Engineer: Which surface does the nanobody cover? The target is a DUF1257 domain-containing protein from Brachyspira, possibly just one domain of it.

Target: MSCLVKTTTPFISQEILLEALEKCGYNYEIKNDKIYIPSLHKYRNTYFKFVNGKYILNYDSYNTEISYFLTKVEKSYNNVYEIKLKEEAERLERERLAYIESQKKAIMEKAKAKGYRVMETKKDNKIQLTLVREVR

Starting nanobody: EVQLVESGGGVVQPGGSLRLSCVASRIIVSLRSMAWYRQTPGNQRDWLATITSGGRTYYADSVKGRFTVSRDNAKNTVYLQMNSLRPEDTALYYCRDYRSNYWGQGTLVTVSS

Modelled complex:
């Protein structure tokens, strides 16, 4: 006699979980805060539900595909997580550089109003602005 | 309602190429994760490729290196370029929006020796 089984997973982000499913080619349906996996509906529905900060997979005890499914999705989840960390780091770096550029523009505008030319150099991951008085 | 119309299927010899098109309505393709599947009689739909809303692509091992998914946002269209076609690629091909339960009628690809 089969029963409902609930397994705690390490998945905490819906966004990353959904892309991990897409990377593995698992179709999904989202309804009433559940993420159904139709290709794994054996004897009863298979679905994720978010409980106490983690996704819990609900499935039939007779479903022999679940271990393979979770192993494959976890690998993809970790890969997508790393991709998104890299993208966020790149986005933060772009914002930092944009802020630095806006500060340099302010310094250049102020210095040019006083008759200076501004020379930019980079050393040891620091940016140095040198004010040079223009002659002529 | 979401609607997806697949086209570009036909009969081709082994080793040949085809490009499938999926024209979408009532969704913006560039904001969605889209996929291609194929189905042979009596079998479940097999996943082939995904293009995410961010433009990342993923492929099933059986088609990696031979098939390429892409999109044209101006035409609201997703493509599947199929190269080095084999008889086992004979199937009905579908595109899908991951956020909807819609399945179109598909487009038939026949690879005959």
């Amino acid at each position: 006699m089969s029963c409902l089984v609930k397994t705690t997973t390490p998945f905490i982000s819906q966004e990353i979980l959904l892309e991990a499913l897409e990377k593995c080619g698992y179709n999904y349906e989202i309804k009433n805060d559940k993420i159904y996996i139709p290709s794994l509906h054996k004897y009863r529905n298979t679905y994720f539900k978010f409980v106490n900060g983690k996704y819990i997979l609900n499935y039939d005890s007779y479903n022999t595909e679940i271990s393979y499914f979770l192993t494959k999705v976890e690998k993809s989840y970790n890969n997508v997580y790393e991709i998104k960390l890299k993208e966020e780091a790149e986005r933060l770096e772009r914002e930092r550089l944009a802020y630095i550029e806006s500060q340099k523009k302010a310094i250049m505008e102020k210095a040019k109003a006083k008759g200076y030319r501004v020379m930019e150099t980079k050393k040891d991951n620091k940016i140095q602005l040198t004010l040079v008085r223009e002659v002529r | 309602e979401v609607q997806l119309v697949e086209s570009g299927g036909g009969v081709v010899q082994p080793g040949g190429s085809l490009r499938l098109s999926c024209v979408a309505s009532r969704i913006i393709v560039s904001l969605r994760s889209m996929a291609w599947y194929r189905q042979t009689p009596g079998n479940q739909r097999d996943w082939l490729a995904t293009i995410t809303s961010g433009g990342r692509t993923y492929y099933a091992d059986s088609v990696k290196g031979r098939f390429t998914v892409s999109r044209d946002n101006a035409k609201n269209t997703v493509y599947l370029q199929m190269n080095s076609l084999r008889p086992e690629d004979t199937a009905l091909y579908y595109c899908r929006d991951y956020r909807s339960n819609y399945w179109g009628q598909g487009t038939l690809v026949t690879v005959s020796s």

Analyst: It covers a helix bearing the target's Glu19, Glu22 and Lys23, the following loop and strand around Asn27 and Tyr28, and a helical patch at Ile83, Lys84 and Glu87. Numbering is sequential along each chain, not an antibody scheme. All structures and outcomes here are computed predictions, untested by experiment.

Engineer: The starting nanobody is our reference. What do its mutations Tyr58→Phe and Tyr98→Phe do in round one?

Analyst: Predicted binding is greatly reduced. In CDR2, Tyr58 hydrogen-bonds to the target's Glu19 and rests against Lys23, while Tyr98 in CDR3 lies against the target's Glu22, Asn27 and Tyr28. Phenylalanine lacks the hydroxyl, so losing the Glu19 bond is a plausible cause. The variant has no reliable placement, however, so its contacts are unknown.

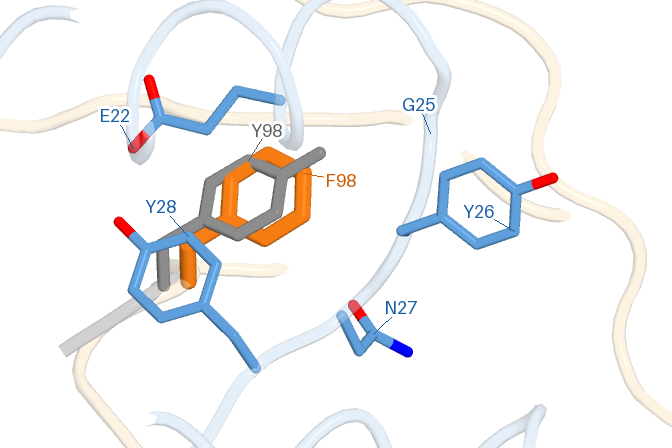
Tyr98→Phe near the target's Glu22, Asn27 and Tyr28, with the old side chain gray, the new one orange and target residues blue. Dashes in these pictures mark polar contacts in a single prediction; the text counts only contacts that most of the models share.

Engineer: What about Thr50→Lys with Tyr58→Trp?

Analyst: They are predicted to destabilize the complex severely. The nanobody's Thr50, in CDR2, sits against the target's Glu22 and hydrogen-bonds to its backbone. No trustworthy pose emerges, but lysine may be too long for that spot, and tryptophan cannot put a donor where the tyrosine hydroxyl is.

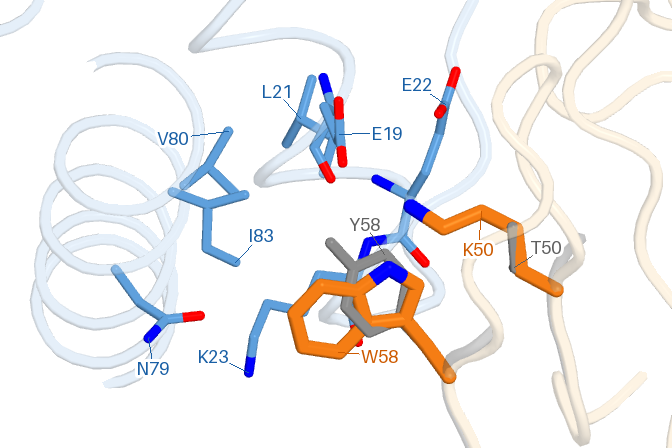
Thr50→Lys and Tyr58→Trp near the target's Glu19, Glu22 and Lys23.

Engineer: And Ser33→Phe with Tyr58→Glu?

Analyst: Predicted affinity decreases sharply, and the nanobody's position becomes uncertain. Its Ser33, in CDR1, hydrogen-bonds to the target's Glu22, which phenylalanine's side chain cannot do. Glutamate at 58 might also repel the target's Glu19.

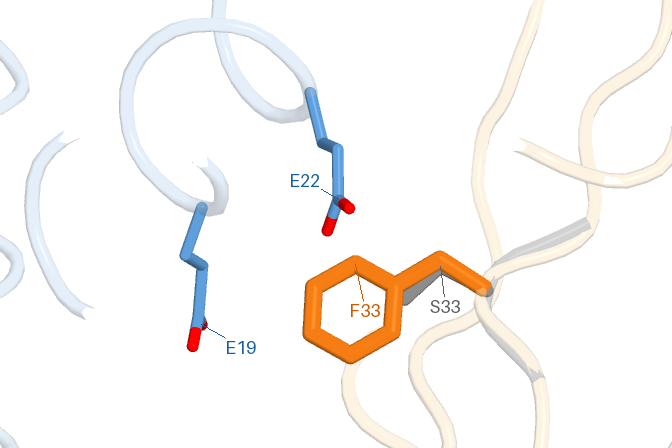
Ser33→Phe near the target's Glu19 and Glu22.

Engineer: Round four brings Tyr98→His and Arg99→Phe, both in CDR3.

Analyst: Predicted binding is much reduced, with no dependable pose. The nanobody's Arg99 only grazes the target's Leu18 and Ile30, so its contacts explain little. Losing positive charge near an acidic helix could matter, as could a smaller, polar ring against the target's Glu22 and Asn27.

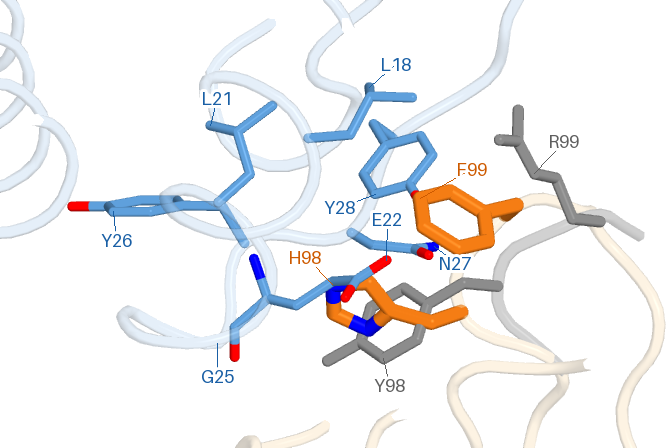
Tyr98→His and Arg99→Phe near the target's Leu18, Glu22, Asn27 and Tyr28.

Engineer: How do Ser33→Gln and Arg99→Thr fare?

Analyst: The pair is predicted to destabilize the complex heavily, leaving its arrangement unclear. Glutamine can hydrogen-bond but may be too long to copy serine's bond to the target's Glu22. Threonine again removes the charge at nanobody position 99.

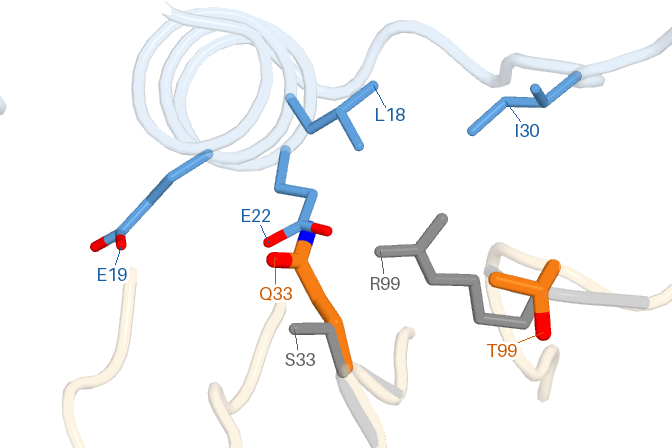
Ser33→Gln and Arg99→Thr near the target's Leu18, Glu19, Glu22 and Ile30.

Engineer: Next are Tyr58→Asp and Tyr98→Arg.

Analyst: There is a large decrease in predicted affinity, and no credible placement. Aspartate probably cannot replace tyrosine as a donor to the target's Glu19. Arginine might suit the target's Glu22 in charge, but it gives up the ring that lies along the strand.

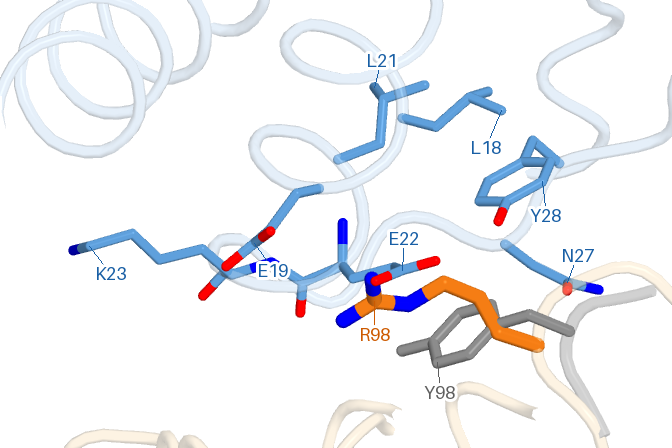
Tyr98→Arg near the target's Glu22, Asn27 and Tyr28.

Engineer: What happens with Arg32→Lys and Tyr98→Leu?

Analyst: Predicted binding is improved, and this becomes the reference. Nanobody position 32, in CDR1, makes no lasting target contact with either residue. Leu98 still rests against the target's Glu22 and Asn27, and trades packing on Tyr28 for a hydrogen bond between their backbones. The nanobody's Asn101 and the backbone of Ser100 also gain hydrogen bonds to the target's Asn27. A compact nonpolar side chain may let CDR3 settle closer to the strand, though a contribution from Lys32 cannot be excluded.

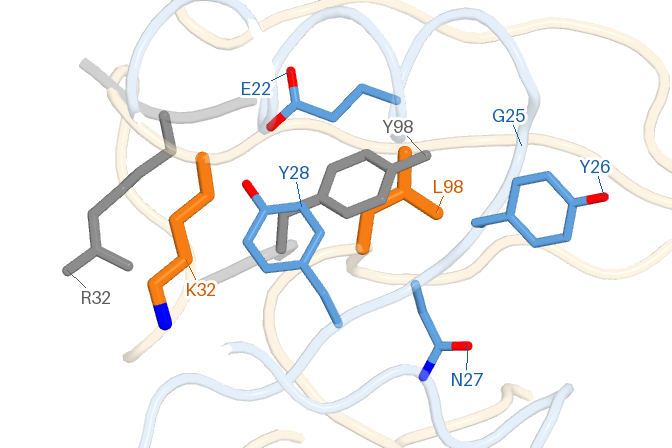
Tyr98→Leu and Arg32→Lys, with the target's Glu22, Asn27 and Tyr28.

Engineer: On that reference, what do Arg56→Ser and Asn101→Ser do?

Analyst: They are predicted to destabilize the complex greatly. Arg56, in CDR2, forms salt bridges with the target's Glu19 and Glu87 and leans on Ile83, despite the like charge of Lys84 nearby. Serine has neither that charge nor that reach, and at 101 it may fall short of the target's Asn27. The model finds no convincing pose to check this against.

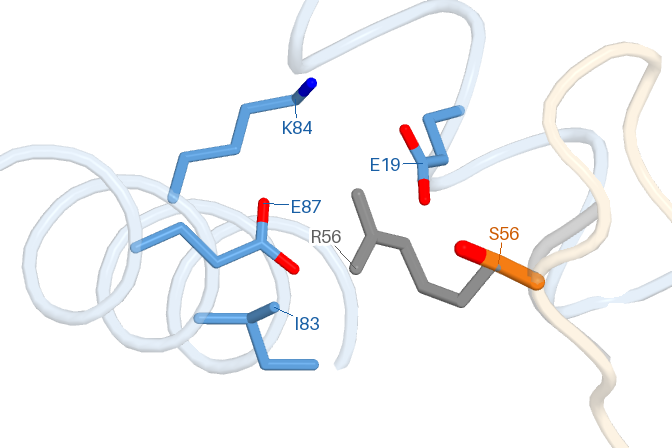
Arg56→Ser near the target's Glu19, Ile83, Lys84 and Glu87.

Engineer: Round nine pairs Thr52→Tyr with Tyr58→Glu.

Analyst: Predicted affinity decreases steeply, and the docking is unresolved. Both CDR2 residues touch the target's Glu19 in the reference. A large ring at 52 might crowd it, while glutamate at 58 would replace a hydrogen bond with a like charge.

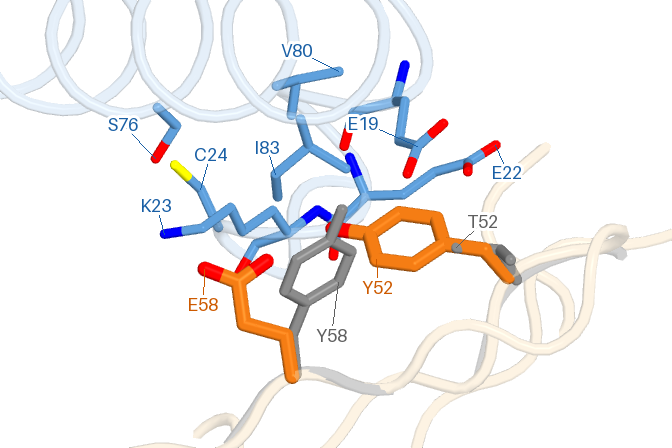
Thr52→Tyr and Tyr58→Glu near the target's Glu19, Glu22 and Lys23.

Engineer: What of Arg56→Lys with Ser100→Lys?

Analyst: Predicted binding is strongly reduced, with no reliable pose. Lysine keeps the charge at 56, but arginine's broad guanidinium group may be better at spanning the target's Glu19 and Glu87. The nanobody's Ser100 bonds to the target's Asn27 through its backbone, so any harm there might be indirect, through loop shape.

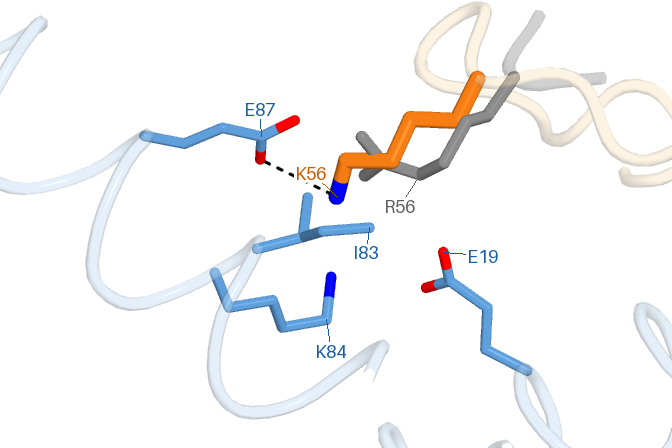
Arg56→Lys near the target's Glu19, Ile83, Lys84 and Glu87.

Engineer: And Val29→Leu with Asn101→Ser?

Analyst: These are predicted to destabilize the complex substantially, leaving no clear binding mode. The nanobody's Val29, in CDR1, has no steady target contact, so suspicion falls on Asn101 and its bond to the target's Asn27. Still, leucine could disturb CDR1 itself.

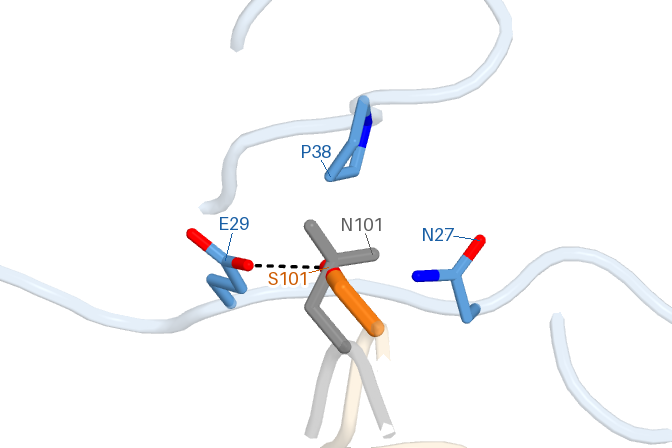
Asn101→Ser near the target's Asn27, Glu29 and Pro38.

Engineer: Round twelve has Thr50→Lys and Leu98→Lys.

Analyst: A large decrease in predicted affinity follows, and the placement is unreliable. Both nanobody positions touch the target's Glu22, so positive charge might seem suitable. But Thr50 bonds to its backbone and Leu98 packs against it, and long, charged side chains may fit neither role.

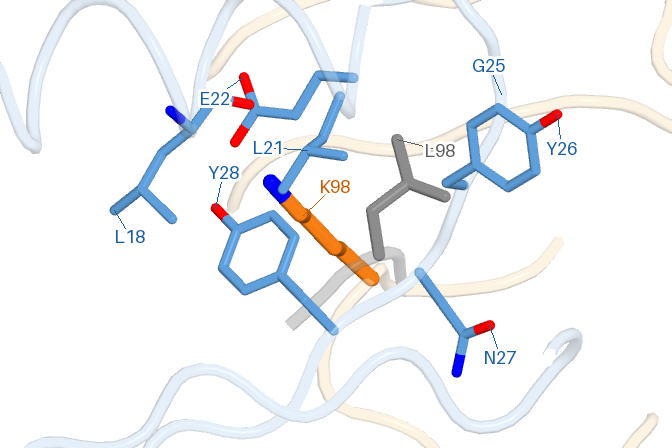
Leu98→Lys near the target's Glu22, Asn27 and Tyr28.

Engineer: How about Ile28→Asp and Gly54→Lys?

Analyst: Predicted affinity increases, and both mutations join the reference. Nanobody position 28, in CDR1, has no persistent target contact before or after. Neither does Gly54 in CDR2, but Lys54 reaches the target's Glu15 to form a salt bridge, although it also comes near the target's positive Lys84. Extending the interface to another acid is the likeliest explanation, but the two mutations are not separated.

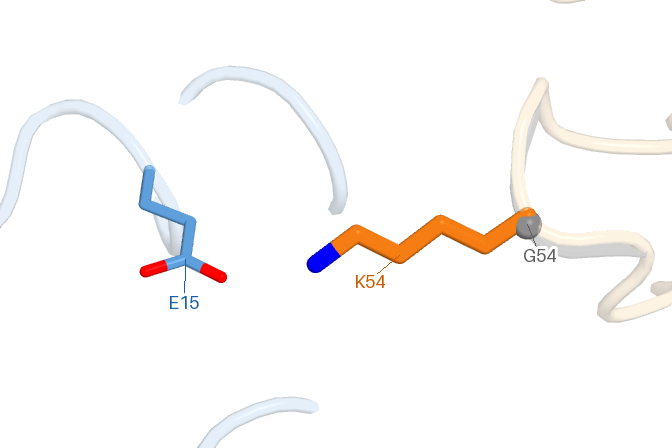
Gly54→Lys with the target's Glu15.

Engineer: From there, what do Arg56→Ser and Leu98→Gln give?

Analyst: Predicted binding is drastically reduced, with no settled pose. Serine cannot make the salt bridges to the target's Glu19 and Glu87, even with the nanobody's Lys54 now present. Glutamine puts a polar amide where leucine packs against the target's Glu22 and Asn27, which may add to the cost.

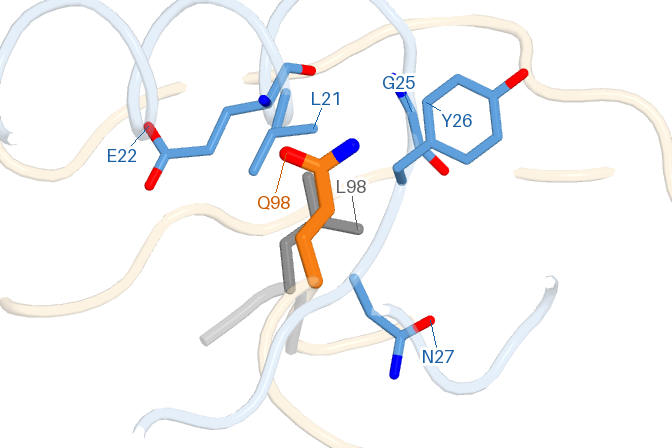
Leu98→Gln near the target's Glu22, Tyr26 and Asn27.

Engineer: And Arg56→Ser with Leu98→Tyr?

Analyst: This combination is predicted to destabilize the complex markedly, and its geometry is uncertain. Tyrosine at 98 is compatible with a bound pose in the starting nanobody, which points toward the loss of Arg56's salt bridges. Restoring the ring might also undo the backbone bond to the target's Tyr28.

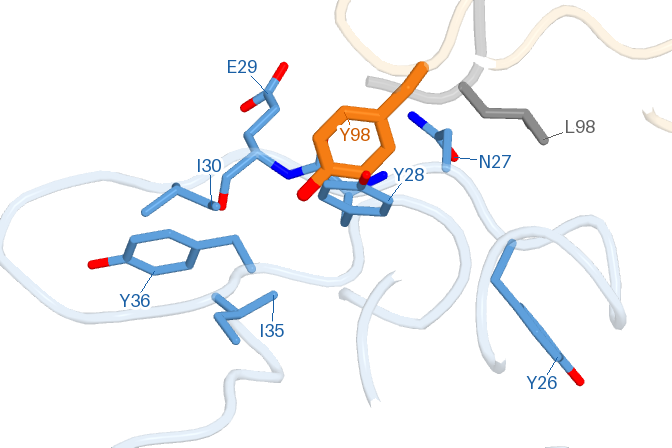
Leu98→Tyr near the target's Asn27, Tyr28 and Glu29.

Engineer: What about Arg96→Ser with Asn101→Lys?

Analyst: Predicted affinity decreases greatly, with no trustworthy placement. Both CDR3 residues hydrogen-bond to the target's Asn27 in the reference, and Arg96 also packs against it. Serine is probably too short, and lysine lacks asparagine's ability both to donate and to accept through its side chain.

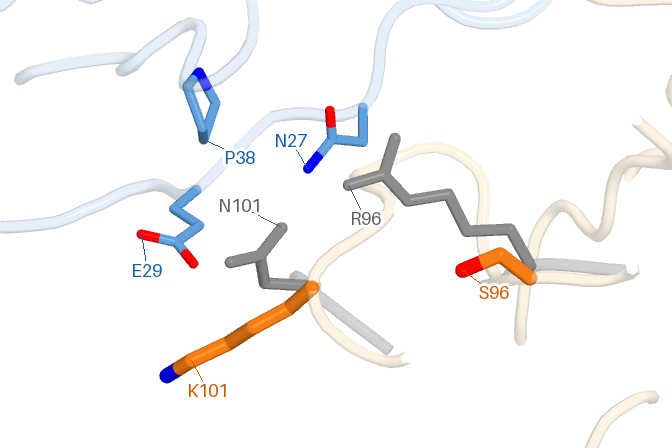
Arg96→Ser and Asn101→Lys near the target's Asn27, Glu29 and Pro38.

Engineer: Which design is best overall?

Analyst: The round thirteen reference, carrying Ile28→Asp, Arg32→Lys, Gly54→Lys and Tyr98→Leu. Its predicted binding is greatly improved over the start, although the modelled interface is only moderately confident.

Final nanobody: EVQLVESGGGVVQPGGSLRLSCVASRIDVSLKSMAWYRQTPGNQRDWLATITSKGRTYYADSVKGRFTVSRDNAKNTVYLQMNSLRPEDTALYYCRDLRSNYWGQGTLVTVSS

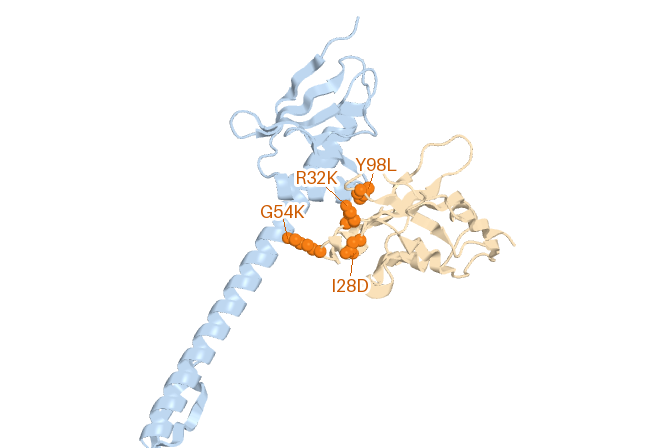
The whole final complex, with the target pale blue, the nanobody pale orange and side chains that differ from the start as orange spheres.

Engineer: So what does this target want from a binder?

Analyst: The predictions favor positive charges placed to meet its acids. In the final model, the nanobody's Lys54 pairs with the target's Glu15, Arg56 with Glu19 and Glu87, and Arg99 with Glu22. Closer in, they favor small hydroxyl side chains at nanobody positions 33 and 50 for the target's Glu22, and a compact Thr52 and hydrogen-bonding Tyr58 for its Glu19.

Along the strand, they favor leucine at nanobody position 98, with its backbone bonded to the target's Tyr28, and Arg96 and Asn101 as partners for the target's Asn27. The framework contributes too: Trp47 lies against the target's Lys23, Cys24 and Gly25, and Tyr37 bonds to the backbone of Gly25.

They disfavor, in the nanobody, bulk at 33, 50 or 52, replacing Tyr58 or Arg56, polar or charged side chains at 98, and removing Arg99 or the partners of the target's Asn27. Since the mutations all come in pairs, these are inferred preferences, and some may owe their poor showing to the accompanying change.